Q: How can an antibody grip a site made mostly of loops, where acidic and basic side chains lie among exposed backbone and greasy patches? The target is dTDP-4-dehydrorhamnose 3,5-epimerase from Bacillota: MVVLEQKNGCILLENKKINDNRGWFSVQINADELSKYGFKRIVQLNHSLTLEKGVIRGFNYQAAPFQQMKIVRCVSGSIYSVGVDIDPHSINFGKWVGYVLSADNCKLMLVPRTFAHGFITLEENSEMEYFTDEIYSFESAKSIRFDDPDIGVDWTVNGKICPNENIISEKNRCAGMISDLRKEMA

The starting Fv is: VH: DVKLVESGGGLVKLGGSLKLSCAASGFNVYLYYMSWVRQTPEKRLELVAVIGPFLKFTYYPDTVKGRFTISRDNAQNTLYLQMSSLKSEDTALYYCARGLEPGSNGLGYWGQGTTLTVSS VL: DVVMTQTPLSLPVSLGDQASISCRSSQSFSNSFLQNKIHWYLQKPGQSPKLLIYKVSDRASGVPDRFSGSGSGTDFTLKISRVEAEDLGVYFCSQSLGFSATFGGGTKLEIK

Predicted starting complex, target first:
């Protein structure tokens, strides 16, 4: 496992593939190595299947005290995984980081506890997995609009994908804006 | 070169309807926040509609909500403003504007405008 | 809605003078995230508004370095170090937080 990039607190990691004439083998999760980046224990493993390409999910986070650090991977297909800094005290508040994760590239994205997370599918039948260091809390679960202009994510991934307009959740229509988190601090 | 050309303005009776068009070139309208901004006879600038990139999310201030509809045609690279139930205070020069950067709505580029006059 | 208040409404100058235009916002823009939402436009006579300064202090393409922007919190300033005839017109400040945009009332820069 090697670090490819650290940006705004997000970490892009790559696992080694060992190839032979039958296929490949890779250790995808090593708890001792992940603890070096502050991911001290695996509490939950979550798995999703998204049937269509161009489907956006998120942005999601949990409020204190149930904030989650996430280790995100793509098990099948491909996704563009995005983290947004939602700490109002951060110099990077509102800045986003995106990485392509796929079954073939064996990459992981570490998303800090003070970030919200979302993704767009780049292939049909994409399966995303993420590990958390804190339990799901319905009362703490919150969302930020994925189309928030103050965040400014390019969900076309430099023109690689056309977002699917027909699959937009009621959760997103009711989601808050990132600027609302600034008001809490005033 | 980014270019925005508005058309469709004219004289309309109170309570009437009109559709404005904005032909865009030099960029794809579906990648940017696109807006309509009007300049009143008193020269004040007022945002009247916003449409988000690649999705159909829209925003309207309360002064026009329910009366104005922004839309776009990605194939023709054209932005529209459908106006109905027009009031005298809707008399203005209407500009089409594009966001500064992909995904943000700061108004970076403006067309030349088209005039709407609402008569009693 | 965030109210943007400009002063002065009219600014008569002689060519070569330094000019200063003030903009006050009804809410604070105190960090880099919020300050990225503050912009200035110039509308020359008979023309549409054009972006002059964005993100408080960044000059738009083709804007001469005699134009400078500054400020934080609720107070923002546009300065012209040496006014030229091409600088005459109406200056607008604005904010673009969230889905909305609001504009100041304008400051007319004109010859004495």
């Amino acid at each position: 496992m090697v670090v490819l990039e650290q940006k705004n607190g997000c970490i892009l990691l790559e696992n080694k593939k060992i190839n032979d004439n039958r296929g490949w083998f890779s250790v995808q999760i090593n708890a001792d190595e992940l603890s070096k980046y502050g991911f001290k224990r695996i509490v939950q493993l979550n798995h999703s299947l998204t049937l269509e390409k161009g489907v956006i999910r998120g942005f999601n986070y949990q409020a204190a005290p149930f904030q989650q650090m996430k280790i995100v991977r793509c098990v099948s297909g491909s996704i563009y995984s995005v983290g947004v800094d939602i700490d109002p005290h951060s110099i990077n508040f509102g800045k986003w980081v995106g990485y392509v994760l796929s079954a073939d590239n064996c990459k992981l994205m570490l998303v800090p506890r003070t970030f919200a997370h979302g993704f767009i599918t780049l292939e049909e039948n994409s399966e995303m997995e993420y590990f958390t260091d804190e339990i799901y809390s319905f009362e703490s679960a919150k969302s930020i609009r994925f189309d928030d202009p103050d965040i400014g994510v390019d969900w076309t991934v430099n023109g690689k994908i056309c977002p699917n307009e027909n699959i937009i959740s009621e959760k997103n229509r009711c989601a808050g804006m990132i600027s609302d988190l600034r008001k809490e601090m005033a | 070169d980014v270019k925005l050309v508005e058309s469709g303005g004219g004289l309309v009776k109170l309570g009437g309807s009109l559709k404005l068009s904005c032909a865009a070139s030099g960029f794809n309208v579906y990648l940017y926040y696109m807006s309509w901004v009007r300049q009143t006879p008193e020269k004040r600038l007022e945002l009247v509609a916003v449409i988000g990139p690649f999705l159909k999310f829209t925003y309207y201030p309360d002064t026009v909500k329910g009366r104005f509809t922004i839309s776009r045609d990605n194939a023709q690279n054209t932005l529209y403003l459908q106006m109905s139930s027009l009031k005298s205070e809707d008399t203005a020069l209407y500009y089409c504007a594009r966001g500064l950067e992909p995904g943000s709505n700061g108004l970076g580029y403006w067309g030349q405008g088209t005039t709407l006059t609402v008569s009693s | 809605d965030v109210v943007m208040t400009q002063t002065p409404l009219s600014l008569p100058v002689s060519l070569g003078d330094q000019a200063s235009i003030s903009c006050r916002s009804s809410q604070s823009f105190s960090n880099s995230f919020l300050q990225n939402k503050i912009h200035w436009y110039l509308q020359k006579p008979g023309q549409s508004p054009k972006l002059l300064i964005y993100k408080v202090s960044d000059r738009a393409s083709g804007v001469p370095d005699r134009f400078s922007g500054s400020g934080s919190g609720t107070d923002f300033t546009l300065k012209i170090s040496r006014v030229e005839a091409e600088d005459l017109g109406v200056y607008f400040c604005s904010q673009s937080l969230g889905f909305s945009a609001t504009f100041g009332g304008g400051t007319k820069l004109e010859i004495k």

A: It must pair the polar groups it buries while fitting nonpolar surfaces together. All structures and binding changes here are computed, with no confirmation by measurement. Numbering is sequential along each chain, and residues without VH or VL belong to the target. Each candidate is compared with the reference, the best design so far.

Q: What does VH G103R + VH S104V do? Both CDR-H3 residues graze P149, and the glycine also brushes D148 and G152.

A: Predicted affinity decreases sharply, and the model cannot place the candidate reliably. Larger side chains may crowd this loop.

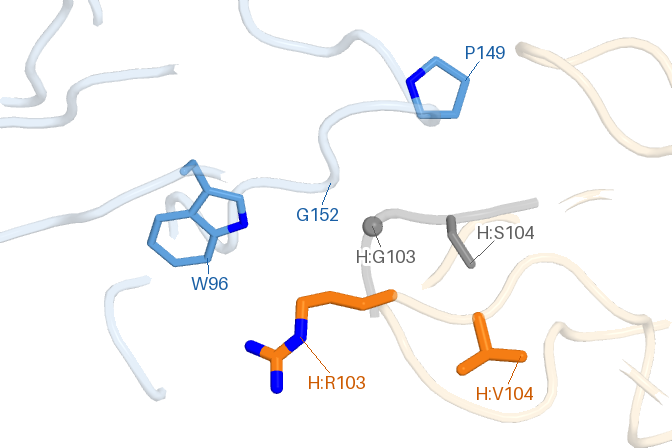
VH G103R + VH S104V overlaid on the earlier pose near W96, P149 and G152, with old side chains gray, new ones orange and target residues blue. Here and below, any dashes link polar atoms that lie close in one sampled model; the description keeps to bonds found in a majority of the models.

Q: And VH L31F + VH G103I + VL L34R + VL L97G? VH L31 rests against T156, while VL L34 skims R182 and VL L97 skims D150.

A: Predicted binding is much weaker. With the pose uncertain, no one mutation can be blamed.

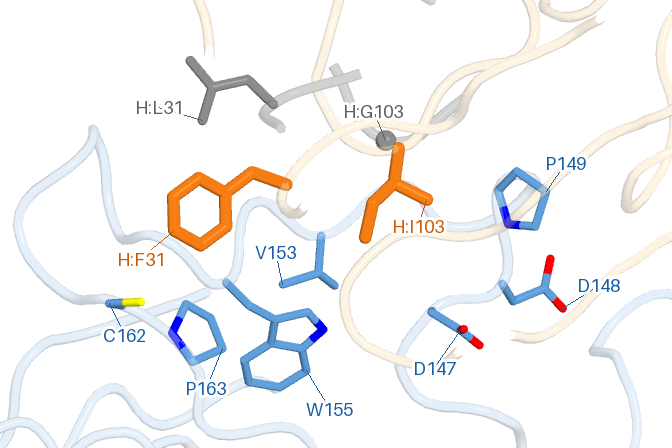
VH G103I + VH L31F near D147, P149, W155 and P163.

Q: VH Y33 hydrogen-bonds to the D147 backbone and leans on P149. What about VH Y33F + VH G103N?

A: This candidate is less likely to bind, by the model, and has no dependable pose. Phenylalanine lacks the bonding hydroxyl, but losing the glycine could equally matter.

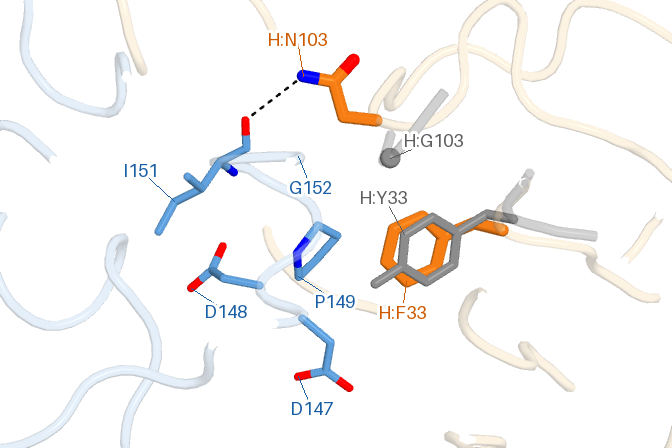
VH Y33F + VH G103N beside D147, P149 and G152.

Q: Suppose it is VH K56L + VH G103N, where the lysine only brushes E165?

A: Predicted affinity decreases steeply, and the placement is unresolved. Removing a positive charge near E165 may add to any cost of replacing the glycine.

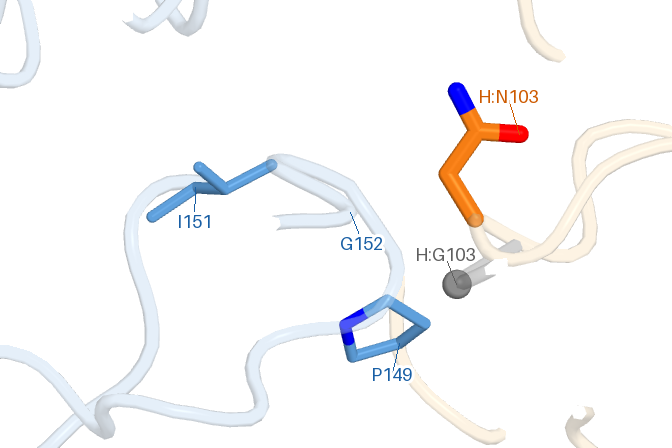
VH G103N beside P149, I151 and G152.

Q: Take VH L55F + VH F57Y + VH P102E + VH G103V. VH L55 nestles against F146 and I168, VH F57 grazes R145, D147 and N172, and VH P102 grazes G152.

A: The result is much weaker predicted binding, without a trustworthy structure to explain it. Replacing neighboring proline and glycine residues could reshape CDR-H3.

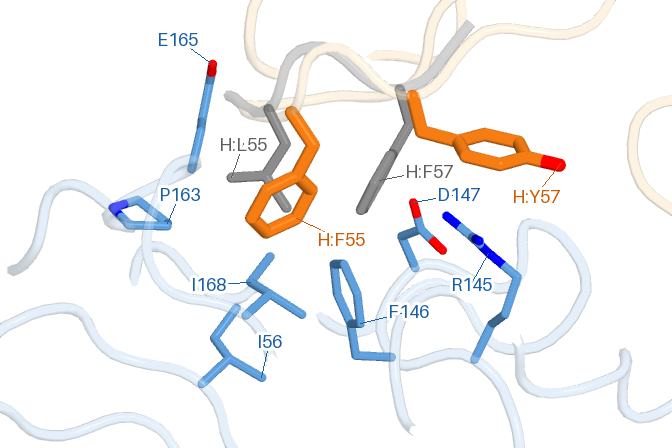
VH L55F + VH F57Y near R145, F146, D147 and I168.

Q: How about VH L31Y + VH N105F + VL L97M + VL G98S? VH N105 lies against P149, and the VL G98 backbone hydrogen-bonds to D150.

A: By the model, it is far less likely to bind. No clear pose emerges, though added bulk around P149 and D150 is a plausible cause.

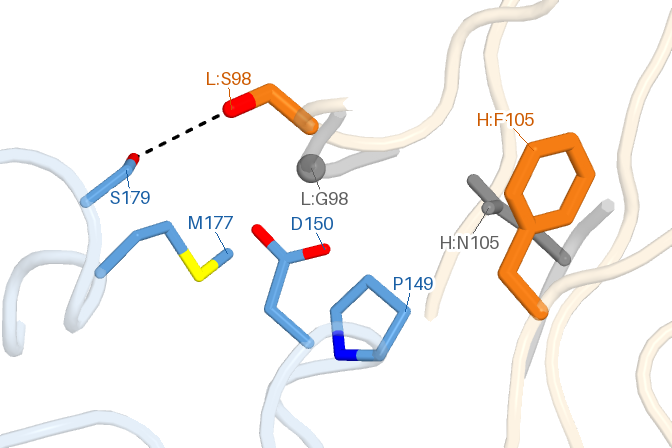
VL G98S + VH N105F around P149 and D150.

Q: VL F99 sits against P149 and M177. What happens with VH Y33W + VH G103L + VH S104E + VL F99L?

A: Predicted affinity decreases greatly, and the docking is unreliable. All these positions border P149, so their effects cannot be separated.

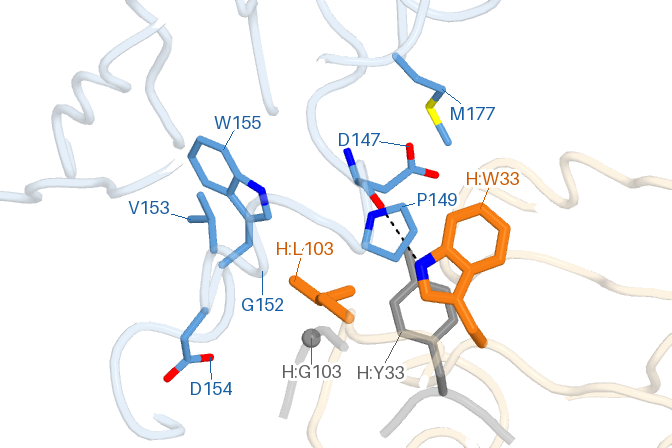
VH G103L + VH Y33W near D147, P149 and G152.

Q: And VH P102E + VL F33V? That phenylalanine contacts F93, G94, D150 and I178.

A: Predicted binding is far weaker, with no settled pose. Valine probably cannot cover the ring's patch, and glutamate adds charge near an acidic loop.

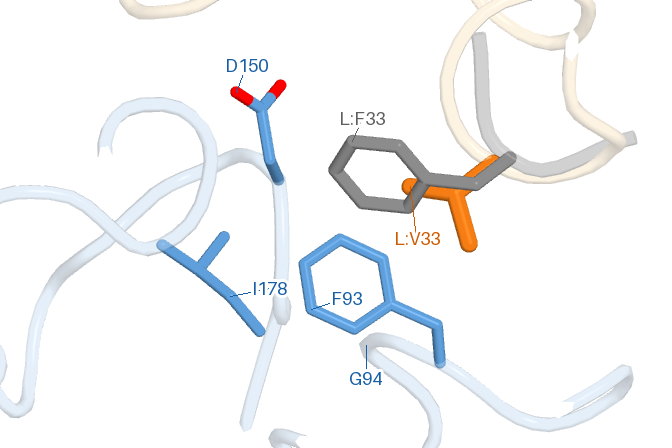
VL F33V overlaid on the earlier pose, by F93, G94, D150 and I178.

Q: What of VH F57T + VL L34W? The old residues make only glancing contact, including with R145 and R182 respectively.

A: Predicted affinity increases, making this the reference. VH T57 hydrogen-bonds to R145, and VL W34 lies against F93, S179 and R182. Elsewhere, VH F54 gains F146 and VL K37 bonds to the D150 backbone. A hydroxyl suits arginine and an indole offers broad contact, so either mutation could be responsible.

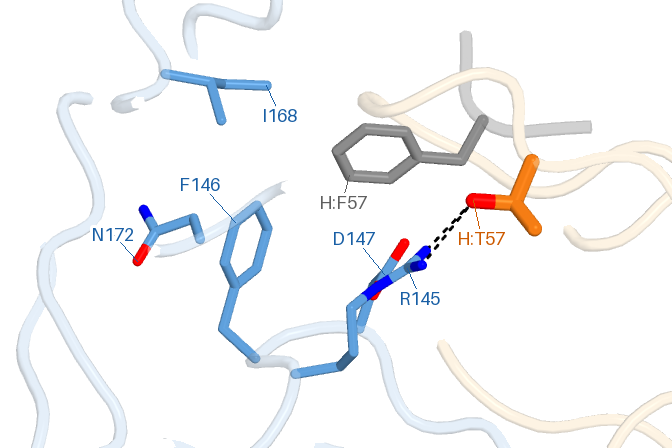
VH F57T near R145, D147 and N172.

Q: VL K37 also forms a salt bridge with D150. How does VH K56N + VH G103S + VL K37Y + VL G98Y fare?

A: It is much less likely to bind, by the model, and its position is uncertain. Changing both VL residues that bond to D150 may leave that aspartate poorly paired.

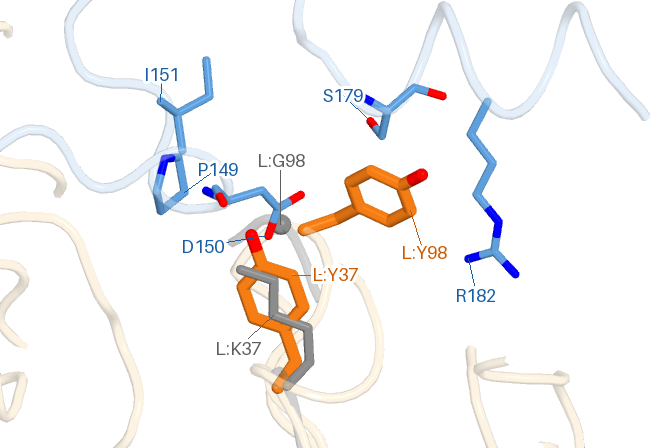
VL K37Y + VL G98Y overlaid on the earlier pose, near P149, D150 and R182.

Q: Consider VH Y33W + VL Q27D. The tyrosine engages D147 and P149, while the glutamine skims R182.

A: Predicted binding is stronger, and both mutations join the reference. VH W33 presses against D147 and P149, though the hydrogen bond is absent here, and VL D27 still only skims R182. The broader ring may help, as may the opposite charge near arginine.

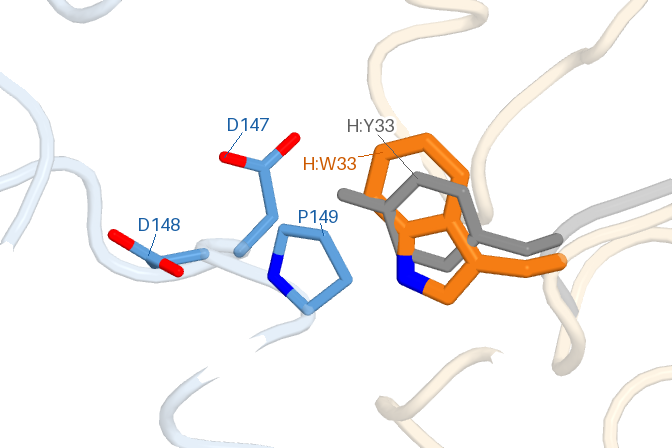
VH Y33W beside D147, D148 and P149.

Q: What about VH P53V + VH L55I + VH S104P + VL F33Y? VH P53 brushes D147, and VH L55 now contacts F146, D147 and I168.

A: There is a large decrease in predicted affinity and no credible pose. Removing one proline and introducing another could distort both VH loops.

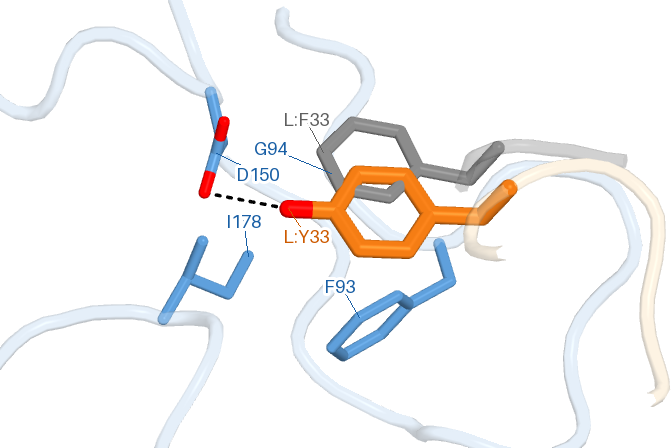
VL F33Y near F93, G94, D150 and I178.

Q: And VH L55V + VH T57S, shrinking that leucine and the threonine bonded to R145?

A: Predicted binding is essentially unchanged, so the reference stays. VH V55 loses F146, while VH S57 bonds to both R145 and D147. VL N31 also reaches M185, and VL W34 reaches D150. The gains may offset the lost contact.

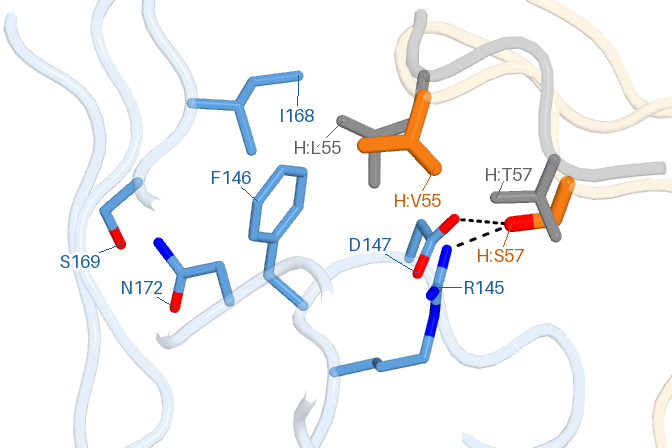
VH L55V + VH T57S among R145, F146, D147 and I168.

Q: What does VH N105Y + VL F33Y do? The asparagine meets P149, and the phenylalanine covers the patch from F93 to I178.

A: Predicted affinity decreases. VH Y105 only grazes P149, and VH W33 loses D147. VL Y33 gains a hydrogen bond to the D150 backbone but gives up I178. That bond apparently cannot repay the looser fit.

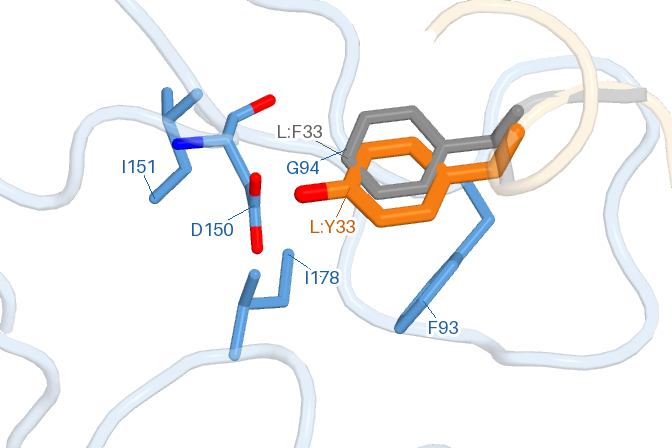
VL F33Y beside F93, D150 and I178.

Q: How about VH P53M + VH G103I? Both old residues lightly touch D147, and the glycine skirts the loop through V153.

A: Predicted binding is much weaker. VH M53 just reaches E165, and VH I103 settles against D147, P149 and G152. However, VH L31 loses T156, VH P102 loses D154 and VH N105 loses P149. The isoleucine may act as a wedge. Every candidate replacing this glycine fares worse, although none changes it alone.

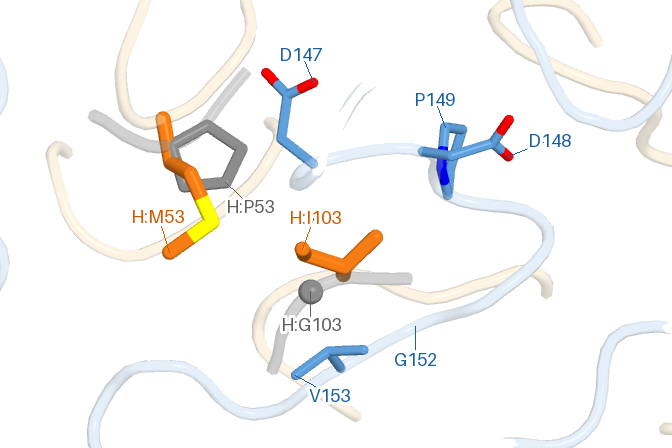
VH G103I + VH P53M near D147, P149 and G152.

Q: And VH N28D + VH L55Y + VL W34L + VL F99M? VH N28 has no lasting contact, and VH L55 meets F146, D147 and I168. VL W34 touches F93, I178, S179 and R182, and VL F99 touches P149 and M177.

A: This candidate is more likely to bind, by the model, and becomes the reference. VH Y55 keeps the leucine's partners, adds R145, and hydrogen-bonds to N172, the S169 backbone and, through its own backbone, R173. VH F54 gains I56, and VH N105 bonds to D150. VH D28 and the restored VL L34 make no stable contact, while VL M99 merely brushes P149. The tyrosine, pairing a ring with a hydroxyl, is the likeliest contributor, though it is not isolated.

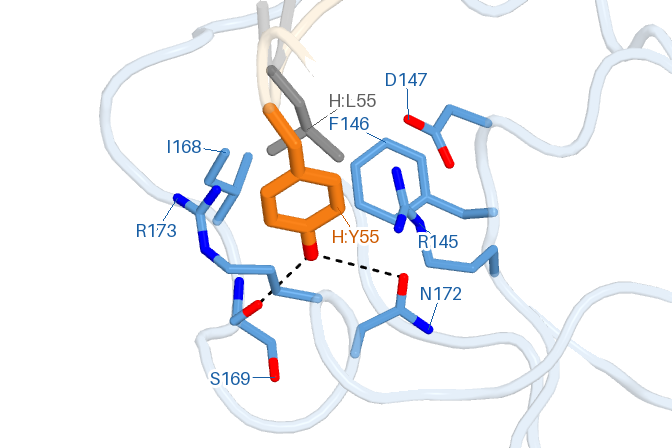
VH L55Y among R145, F146, I168, S169, N172 and R173.

Q: Which design is best overall?

A: That one, with a confidently modelled interface and far stronger predicted binding than the start. It carries VH N28D + VH Y33W + VH L55Y + VH F57T + VL Q27D + VL F99M: VH: DVKLVESGGGLVKLGGSLKLSCAASGFDVYLYWMSWVRQTPEKRLELVAVIGPFYKTTYYPDTVKGRFTISRDNAQNTLYLQMSSLKSEDTALYYCARGLEPGSNGLGYWGQGTTLTVSS VL: DVVMTQTPLSLPVSLGDQASISCRSSDSFSNSFLQNKIHWYLQKPGQSPKLLIYKVSDRASGVPDRFSGSGSGTDFTLKISRVEAEDLGVYFCSQSLGMSATFGGGTKLEIK

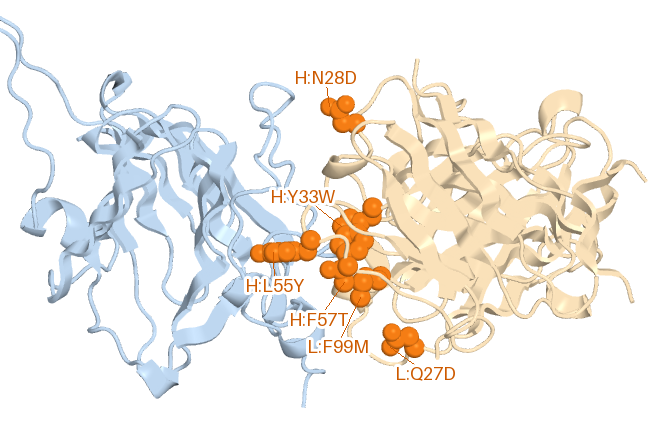
The final complex, with the target pale blue, the binder pale orange and side chains differing from the start as orange spheres.

Q: What does this target want from a binder?

A: The predictions favor aromatic rings supported by well-placed polar groups. VH F54 covers I56, F146, W155 and P163, while VH Y55 bridges nonpolar and polar neighbors. VH W33 covers P149 and, in the final model, bonds to the D147 backbone. VL F33 lies against F93.

Around these, the predictions favor a small hydroxyl residue at VH 57 for R145, and hydrogen bonds to D150 from VL K37, VL G98 and VH N105. Salt bridges join VL D27 to R182 and framework VH R72 to E165. A large ring appears dispensable at VL 34 and VL 99.

Judging from combined mutations, they disfavor any side chain at VH 103, rings at VH 105, replacing VL F33 or the prolines at VH 53 and VH 102, and disturbing the partners of D150.